Interviewer: The target is an HPt domain-containing protein from a Chloroflexota bacterium: MYVFNISIRVLDNYILRVGILQSMDDFDVEEWAEMQTKYVTHIISEIPKIKAALNSKDYEGLRIFGHNIKGSGGMYGFDDVTDVGFKMESLAKAEDFNSLEAVVGELETIINAKNCK

The starting nanobody, numbered sequentially along its chain, is: QVQLQESGGGLVQAGGSLRLSCAASGSDFRLSYMDWDRQAPGKQRELVATIDAGGSTDYADSVKGRFTISRDNAKNTVYLQMNSLKPEDTAVYYCNANIMDRENPGGNYWGQGTQVTVSS

Backbone model:
């Protein structure tokens, strides 16, 4: 029987995130779920601010927020949030209001779906 | 609670160099991105350089080839080596980190800023 050698550091993070019982140093399943829930709640709480930034054409505020969720989404197991962050950062640099409006809507949709569990 | 502290700013002649440092301190946290942003008088803040947890870097076009971001994970410190400085690099430079933190999940932390002034 053969097991692929993959990066120990990457695999450890992945294993911890898919619910192998460990603390924060060793994450446990319940603590991990609580951290994911707090992250989702945090993003939900930011949505009104992001909509206000969009309406005031605060593209730099949108770029910063996009950059931050690009960096944080995957850490909490939400690659879709990371992908939205990348789009938002890029579109904010381009000052593309209509595409940003669509991406803010996309973020709201995906984050609300995570909150329904 | 995590804190970020910048240092290394100052006054320098055009063509000169500076090295900025940003140290993260606190307990029970894990760094993701660490960034340098800057804000010149009357302008919006802009991302200058970013380094992720794995050491991958990216730069604003205006600083590519002149600035280098690096990190020392043992010290929880990020550095910005700034070479061939120009007057248009004059700004307050801010350290920013995205941190996995039990108390503030998804938290974004900013330092107080350090002034860089490049004279002609």
């Amino acid at each position: 029987m053969y097991v692929f050698n993959i990066s120990i550091r990457v695999l450890d993070n992945y294993i911890l995130r898919v619910g192998i019982l460990q603390s924060m140093d060793d994450f446990d399943v319940e603590e991990w779920a609580e951290m994911q829930t707090k992250y989702v709640t945090h993003i939900i709480s930011e949505i009104p601010k992001i909509k206000a930034a969009l309406n005031s054409k605060d593209y730099e505020g949108l770029r910063i927020f996009g950059h931050n969720i690009k960096g944080s989404g995957g850490m909490y197991g939400f690659d879709d949030v990371t992908d939205v962050g990348f789009k938002m950062e890029s579109l904010a640099k381009a000052e593309d209001f209509n595409s940003l409006e669509a991406v803010v809507g996309e973020l709201e949709t995906i984050i609300n779906a995570k909150n329904c569990k | 609670q995590v804190q970020l502290q910048e240092s290394g700013g100052g006054l320098v002649q055009a063509g000169g160099s500076l090295r900025l440092s940003c140290a993260a301190s606190g307990s029970d946290f894990r760094l993701s991105y660490m960034d340098w942003d800057r804000q010149a008088p009357g302008k919006q803040r802009e991302l200058v350089a970013t380094i992720d947890a794995g050491g991958s870097t990216d730069y604003a076009d205006s600083v590519k080839g002149r600035f280098t971001i690096s990190r020392d994970n043992a010290k929880n410190t990020v550095y910005l080596q700034m070479n061939s400085l120009k007057p248009e690099d004059t700004a307050v430079y801010y350290c920013n980190a995205n941190i996995m933190d039990r108390e503030n999940p998804g938290g974004n932390y900013w330092g107080q800023g350090t002034q860089v002034t490049v004279s002609s």

Designer: All structures and binding effects here are computed predictions, not laboratory measurements.

Interviewer: Is the target predicted to be bound less tightly after mutating the binder's aspartate 101 to threonine?

Designer: No, about equally tightly. This CDR3 residue grazes target Tyr76 before and Met35 after, so it seems peripheral. The pose shifts, and binder Asn108 loses its hydrogen bond to target Asn68. The starting design remains the incumbent.

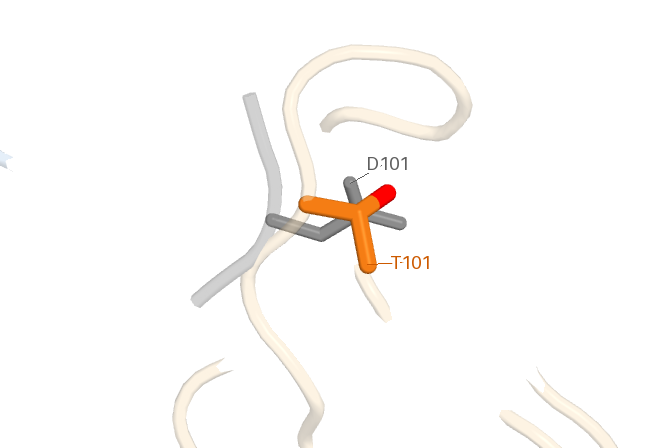
Aspartate 101 to threonine, with the old side chain in gray overlaid on the new pose, the new one in orange, and no target residue (blue in close-ups) near enough to draw. Here and below, any dashes link polar atoms that lie close in one sampled model; the description keeps to bonds found in a majority of the models.

Interviewer: Evaluate serine 32 to threonine, asparagine 98 to arginine and arginine 102 to glutamine: better, worse or equivalent?

Designer: A worse predicted binder, with no reliable pose. Originally, binder Ser32 and Asn98 hydrogen-bond to the backbone of target Gly71 and Asn68, respectively, while binder Arg102 forms a salt bridge with target Glu31. All are put at risk together, so none can be singled out.

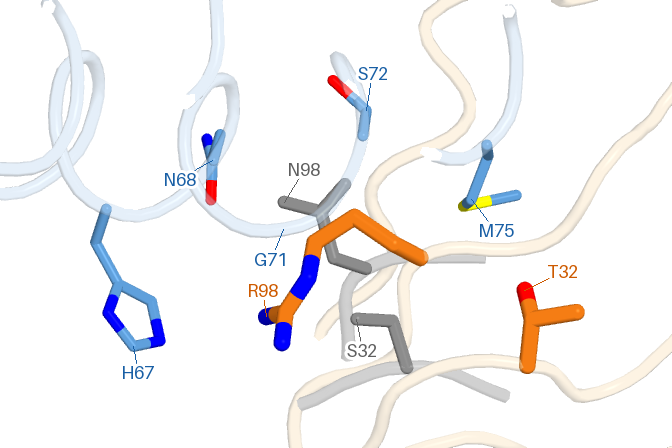
Serine 32 to threonine and asparagine 98 to arginine, with target Asn68, Gly71 and Met75.

Interviewer: Is the variant with arginine 30 to asparagine and arginine 102 to histidine predicted to bind worse than the incumbent?

Designer: No, they're comparable, so the incumbent stays. Position 30, in CDR1, loses only a glancing contact with target Met75. Binder His102 gives up the salt bridge but rests against target Glu34 and Met35, and its backbone hydrogen-bonds to Lys38. That may offset the losses, which include hydrogen bonds from binder Ser32 and Asn108.

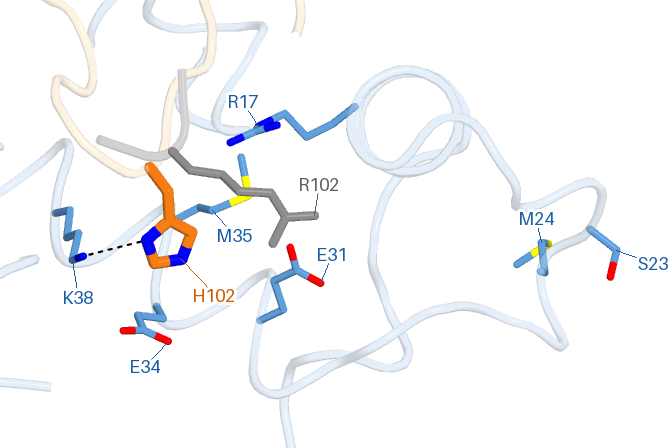
Arginine 102 to histidine, with target Glu31, Glu34, Met35 and Lys38.

Interviewer: Does predicted binding weaken with arginine 30 to serine, serine 32 to phenylalanine and tyrosine 33 to glycine?

Designer: Yes, and the placement becomes uncertain. Among these CDR1 residues, Tyr33 lies against target His67 and Gly71. Glycine removes that side chain and adds flexibility, a plausible cost, though the other mutations may contribute.

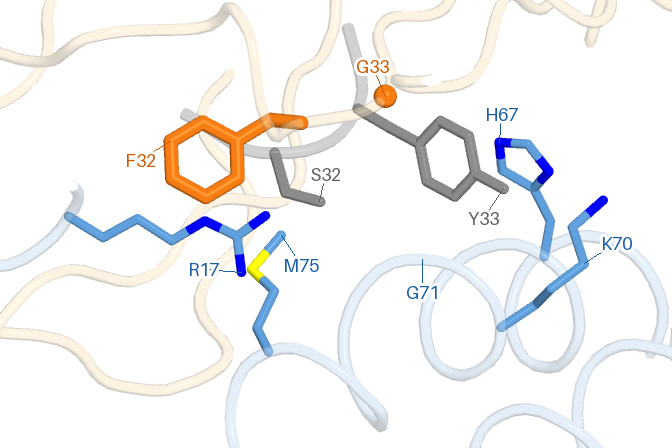
Serine 32 to phenylalanine and tyrosine 33 to glycine, with target His67, Gly71 and Met75.

Interviewer: How do you rate arginine 30 to serine, threonine 50 to arginine and aspartate 101 to glutamine?

Designer: Worse in the prediction, without a dependable pose. Positions 30 and 101 hardly touch the target, whereas Thr50, in CDR2, sits against target His67. A long, charged arginine might not fit there.

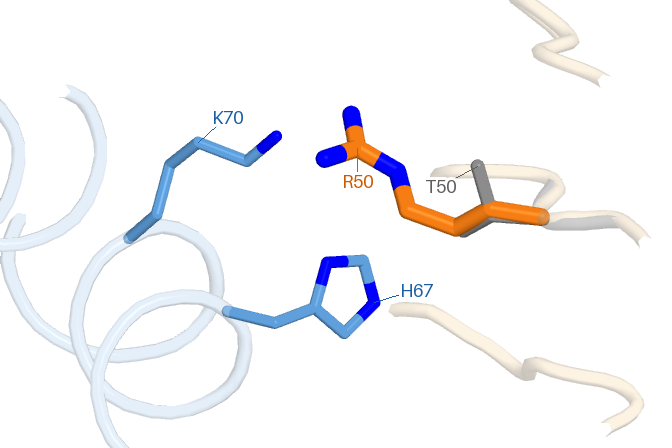
Threonine 50 to arginine, overlaid on the earlier pose, with target His67 and Lys70.

Interviewer: Is threonine 50 to histidine with proline 105 to asparagine expected to bind worse than the incumbent?

Designer: Yes, worse, again with no settled pose. Histidine adds bulk beside target His67. Asparagine puts a polar group where CDR3's Pro105 nestles against target Lys38, Tyr39 and Tyr76. Either could be responsible.

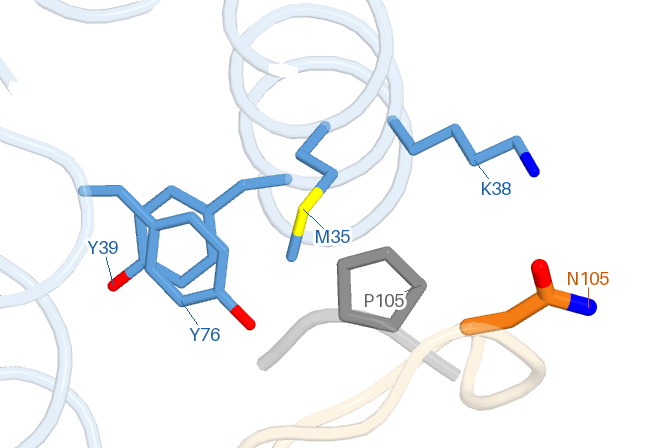
Proline 105 to asparagine, overlaid on the earlier pose, with target Lys38, Tyr39 and Tyr76.

Interviewer: Will glycine 54 to proline loosen the modelled binding?

Designer: No, it's about the same. Proline restricts the backbone, but neither residue makes a steady target contact at this CDR2 position. The incumbent stays.

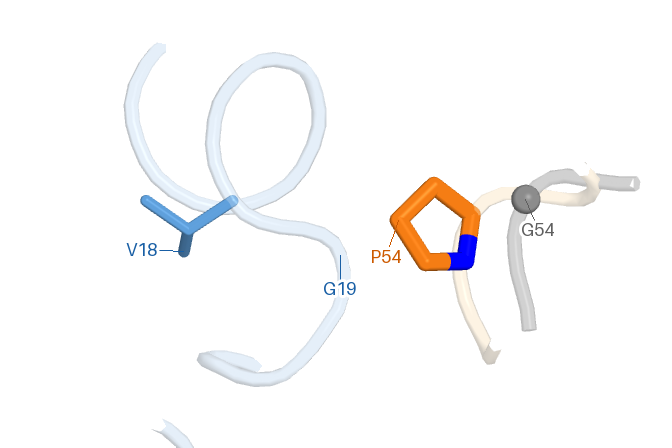
Glycine 54 to proline, with target Val18 and Gly19.

Interviewer: Evaluate methionine 100 to phenylalanine: better, worse or equivalent?

Designer: Equivalent in the prediction, so it isn't kept. In CDR3, Met100 reaches a hydrophobic cluster of target Phe27, Trp32, Met35, Met75 and Tyr76. Phenylalanine keeps all but Trp32, and binder Arg30 gains a hydrogen bond to target Ser23. Either large nonpolar side chain seems acceptable.

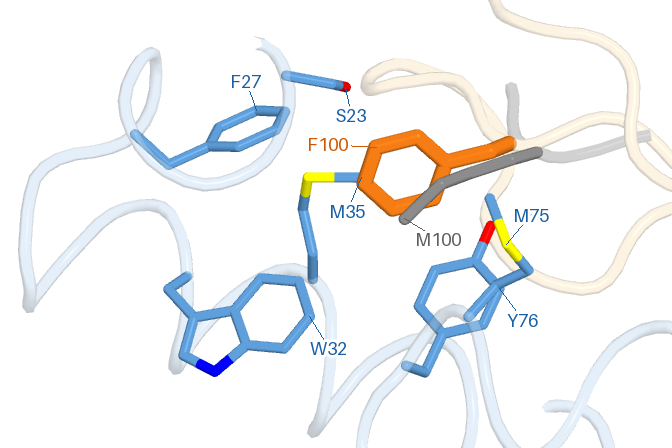
Methionine 100 to phenylalanine, with target Phe27, Trp32, Met35, Met75 and Tyr76.

Interviewer: Does combining glycine 54 to proline, asparagine 98 to leucine and proline 105 to isoleucine predict worse binding?

Designer: No, it's better, and becomes the incumbent. CDR3's Leu98 trades a hydrogen bond for packing against target Asn68, Gly71 and Ser72, while Ile105 keeps proline's partners. The pose shifts, and binder Gly106 gains a backbone hydrogen bond to target Asn68. Pro54 still lacks steady contact and was neutral alone, so the CDR3 mutations are the likelier cause.

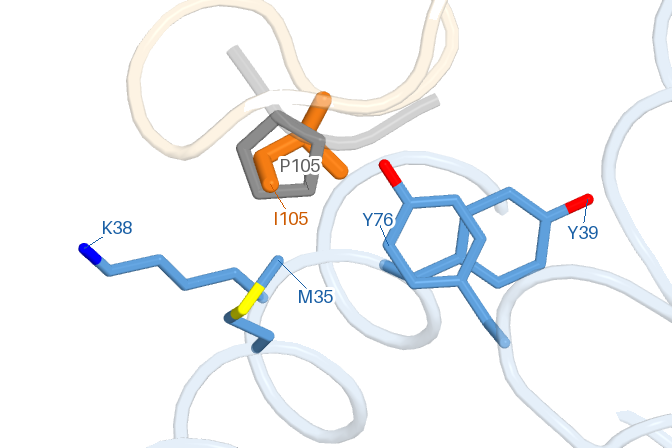
Proline 105 to isoleucine, with target Lys38, Tyr39 and Tyr76.

Interviewer: Is the target predicted to be held less tightly after aspartate 35 to glutamate and leucine 98 to tyrosine?

Designer: Yes, far less tightly, with no convincing pose. In CDR1, Asp35 hydrogen-bonds to target His67, and a longer glutamate may spoil that geometry. Tyrosine may also be too large where leucine lies against the helix around target Gly71.

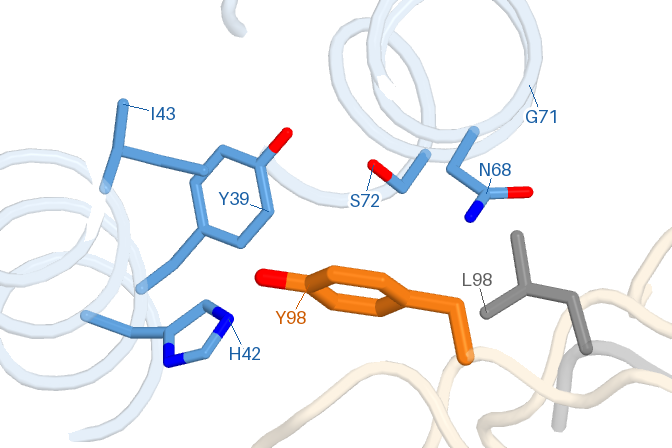
Leucine 98 to tyrosine, with target Asn68, Gly71 and Ser72.

Interviewer: What's the verdict on asparagine 104 to leucine with isoleucine 105 to alanine?

Designer: A far worse predicted binder that finds no clear placement. Binder Asn104 only brushes target Tyr76, but Ile105 packs against Lys38, Tyr39 and Tyr76. Alanine probably covers too little of that surface, although its effect isn't isolated.

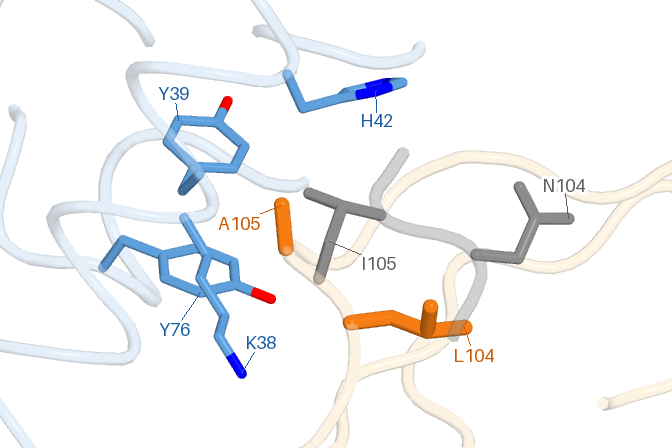
Asparagine 104 to leucine and isoleucine 105 to alanine, with target Lys38, Tyr39 and Tyr76.

Interviewer: Is arginine 30 to tyrosine with isoleucine 105 to asparagine predicted to fall below the incumbent?

Designer: Yes, far below, and the pose is unresolved. Binder Arg30 merely skims target Met75 here, so suspicion falls on position 105. Both variants with asparagine there fare badly, suggesting that the target's tyrosines prefer a nonpolar neighbour, though each carries another mutation.

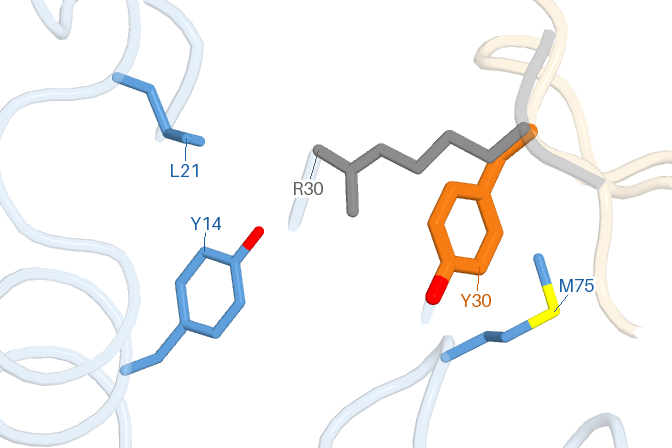
Arginine 30 to tyrosine, overlaid on the earlier pose, with target Tyr14, Leu21 and Met75.

Interviewer: Will serine 32 to phenylalanine, isoleucine 105 to proline and glycine 106 to methionine weaken predicted binding?

Designer: No, they strengthen it, giving a new incumbent. Binder Phe32 exchanges serine's hydrogen bond for packing against target Ser72, Met75 and Tyr76. Met106 replaces glycine's backbone hydrogen bonds with side-chain contacts to target Tyr39, His42, Asn68, Ile69 and Ser72. The restored Pro105 meets target Lys38, Tyr39 and His42, and its backbone hydrogen-bonds to Tyr76.

The pose shifts, and binder Arg30 gains a salt bridge to target Asp26. Broader nonpolar packing may explain the gain, but the mutations share the credit. Phe32 also appeared in the worse variant with Gly33, so context apparently matters.

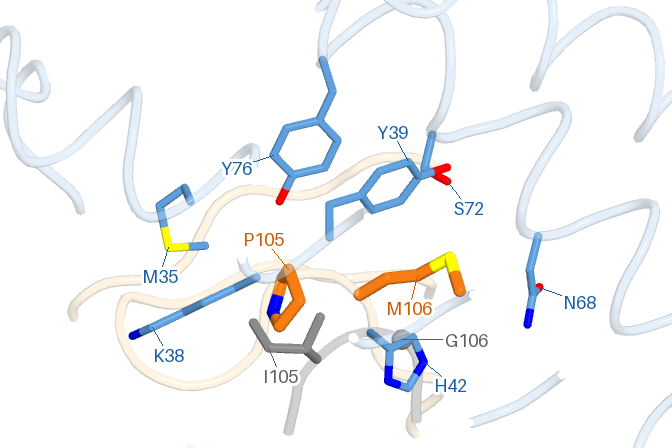
Isoleucine 105 to proline and glycine 106 to methionine, with target Tyr39, His42, Asn68 and Tyr76.

Interviewer: Evaluate asparagine 104 to histidine: better, worse or equivalent?

Designer: A better predicted binder, and it's carried forward. Both residues only graze target Met35 from CDR3, and binder Met106 loses its contact with target Ser72. The contacts don't explain this gain.

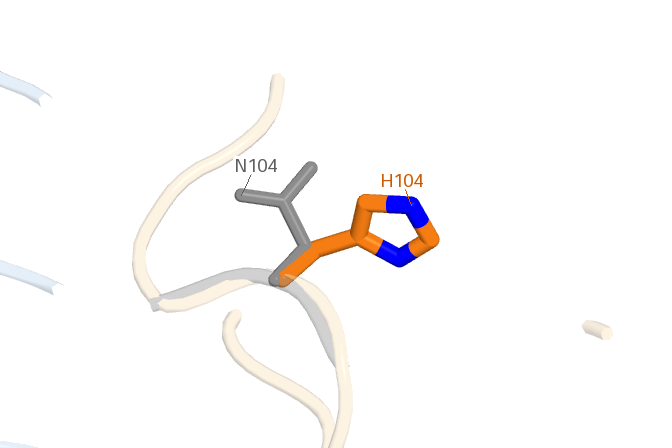
Asparagine 104 to histidine, with no target residue near enough to draw.

Interviewer: Is the variant with glycine 26 to phenylalanine, arginine 30 to glutamate and arginine 102 to glutamate expected to bind worse?

Designer: Yes, far worse. In the incumbent, binder Arg30 hydrogen-bonds to target Tyr14 and lies along Val18, Gln22 and Met24. Binder Arg102 pairs with target Glu31 and also contacts Asp25, Phe27 and Lys38. The pose shifts, both glutamates scarcely touch the target, and CDR1's Phe26 makes no steady contact where glycine brushed target Ser23. Reversing charges near the target's acidic Asp25, Asp26 and Glu31 plausibly causes repulsion.

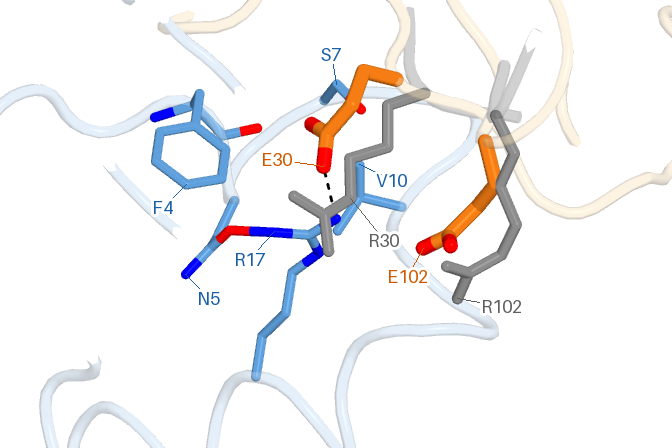
Arginines 30 and 102 to glutamate, with the old binder overlaid on the new pose and target Phe4, Val10 and Arg17.

Interviewer: Does serine 56 to tyrosine reduce the predicted affinity?

Designer: No, it's about equal, and the incumbent stays. Neither side chain at this CDR2 position holds a contact with the target, so the ring seems to add nothing.

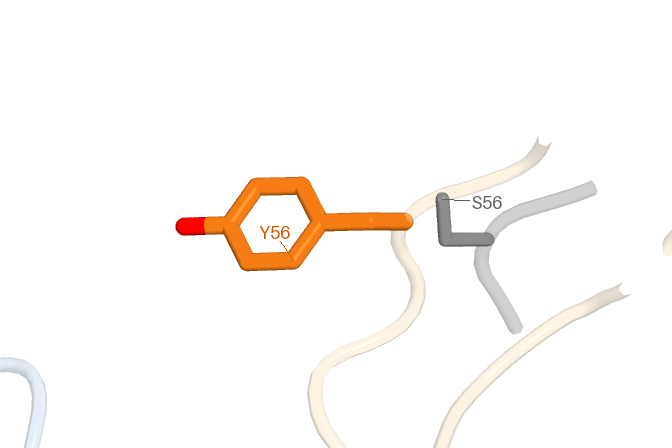
Serine 56 to tyrosine, with no target residue near enough to draw.

Interviewer: How do you rate leucine 31 to isoleucine with tyrosine 33 to leucine?

Designer: Better in the prediction, and it takes over. Binder Leu31 rested against target Leu21, whereas Ile31 packs against both Ile20 and Leu21 and forms backbone-to-backbone hydrogen bonds with them. Isoleucine favors extended backbones, which may help CDR1 pair with this target strand. Binder Leu33 keeps target His67 but loses Gly71. Nearby, binder Gly26 gains a backbone hydrogen bond to target Ser23, and binder Arg30 and Ala53 reach target Gly19. Neither mutation is tested alone.

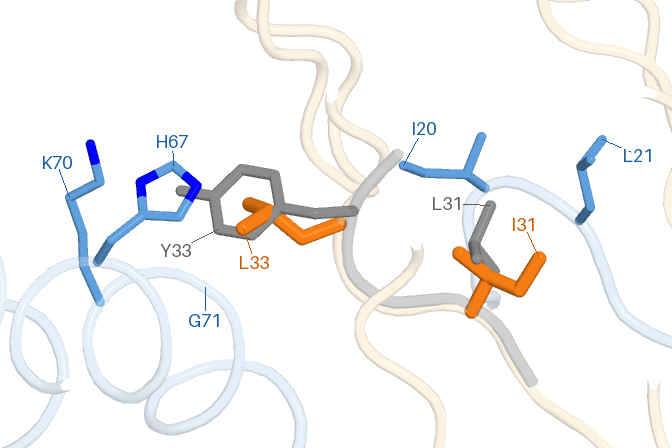
Leucine 31 to isoleucine and tyrosine 33 to leucine, with target Ile20, Leu21, His67 and Gly71.

Interviewer: Which design is best overall?

Designer: That last variant, predicted to bind far better than the start, with a confidently modelled interface. It carries Ile31, Phe32, Leu33, Pro54, Leu98, His104 and Met106: QVQLQESGGGLVQAGGSLRLSCAASGSDFRIFLMDWDRQAPGKQRELVATIDAPGSTDYADSVKGRFTISRDNAKNTVYLQMNSLKPEDTAVYYCNALIMDREHPMGNYWGQGTQVTVSS

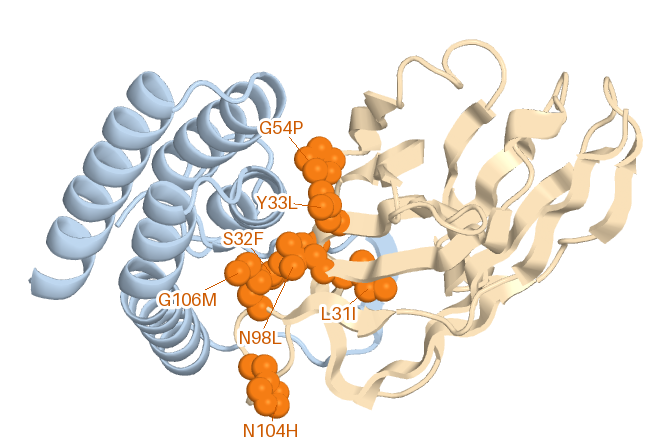
The final complex, with the target pale blue, the binder pale orange and side chains that differ from the start as orange spheres.

Interviewer: What does this target want from a binder?

Designer: The predictions favor a CDR1 whose backbone, at positions 28, 29 and 31, pairs with the target strand from Ile20 to Ser23. Against the helices, they favor nonpolar side chains: phenylalanine at 32 and methionine or phenylalanine at 100 near target Tyr76, proline or isoleucine at 105 against Tyr39, and leucine at 98 and methionine at 106 beside Asn68. Binder Leu33, Asp35 and Thr50 surround target His67, and arginines at 30 and 102 suit the stretch from target Gln22 to Glu31. Histidine at 104 helps for unclear reasons, while the substitutions at 54 and 56 change little alone.

With the caveat that these were tested in combinations, the predictions disfavor glutamates at 30 and 102, glycine at 33, a longer acid at 35, bulky residues at 50, arginine or tyrosine at 98, and alanine or asparagine at 105.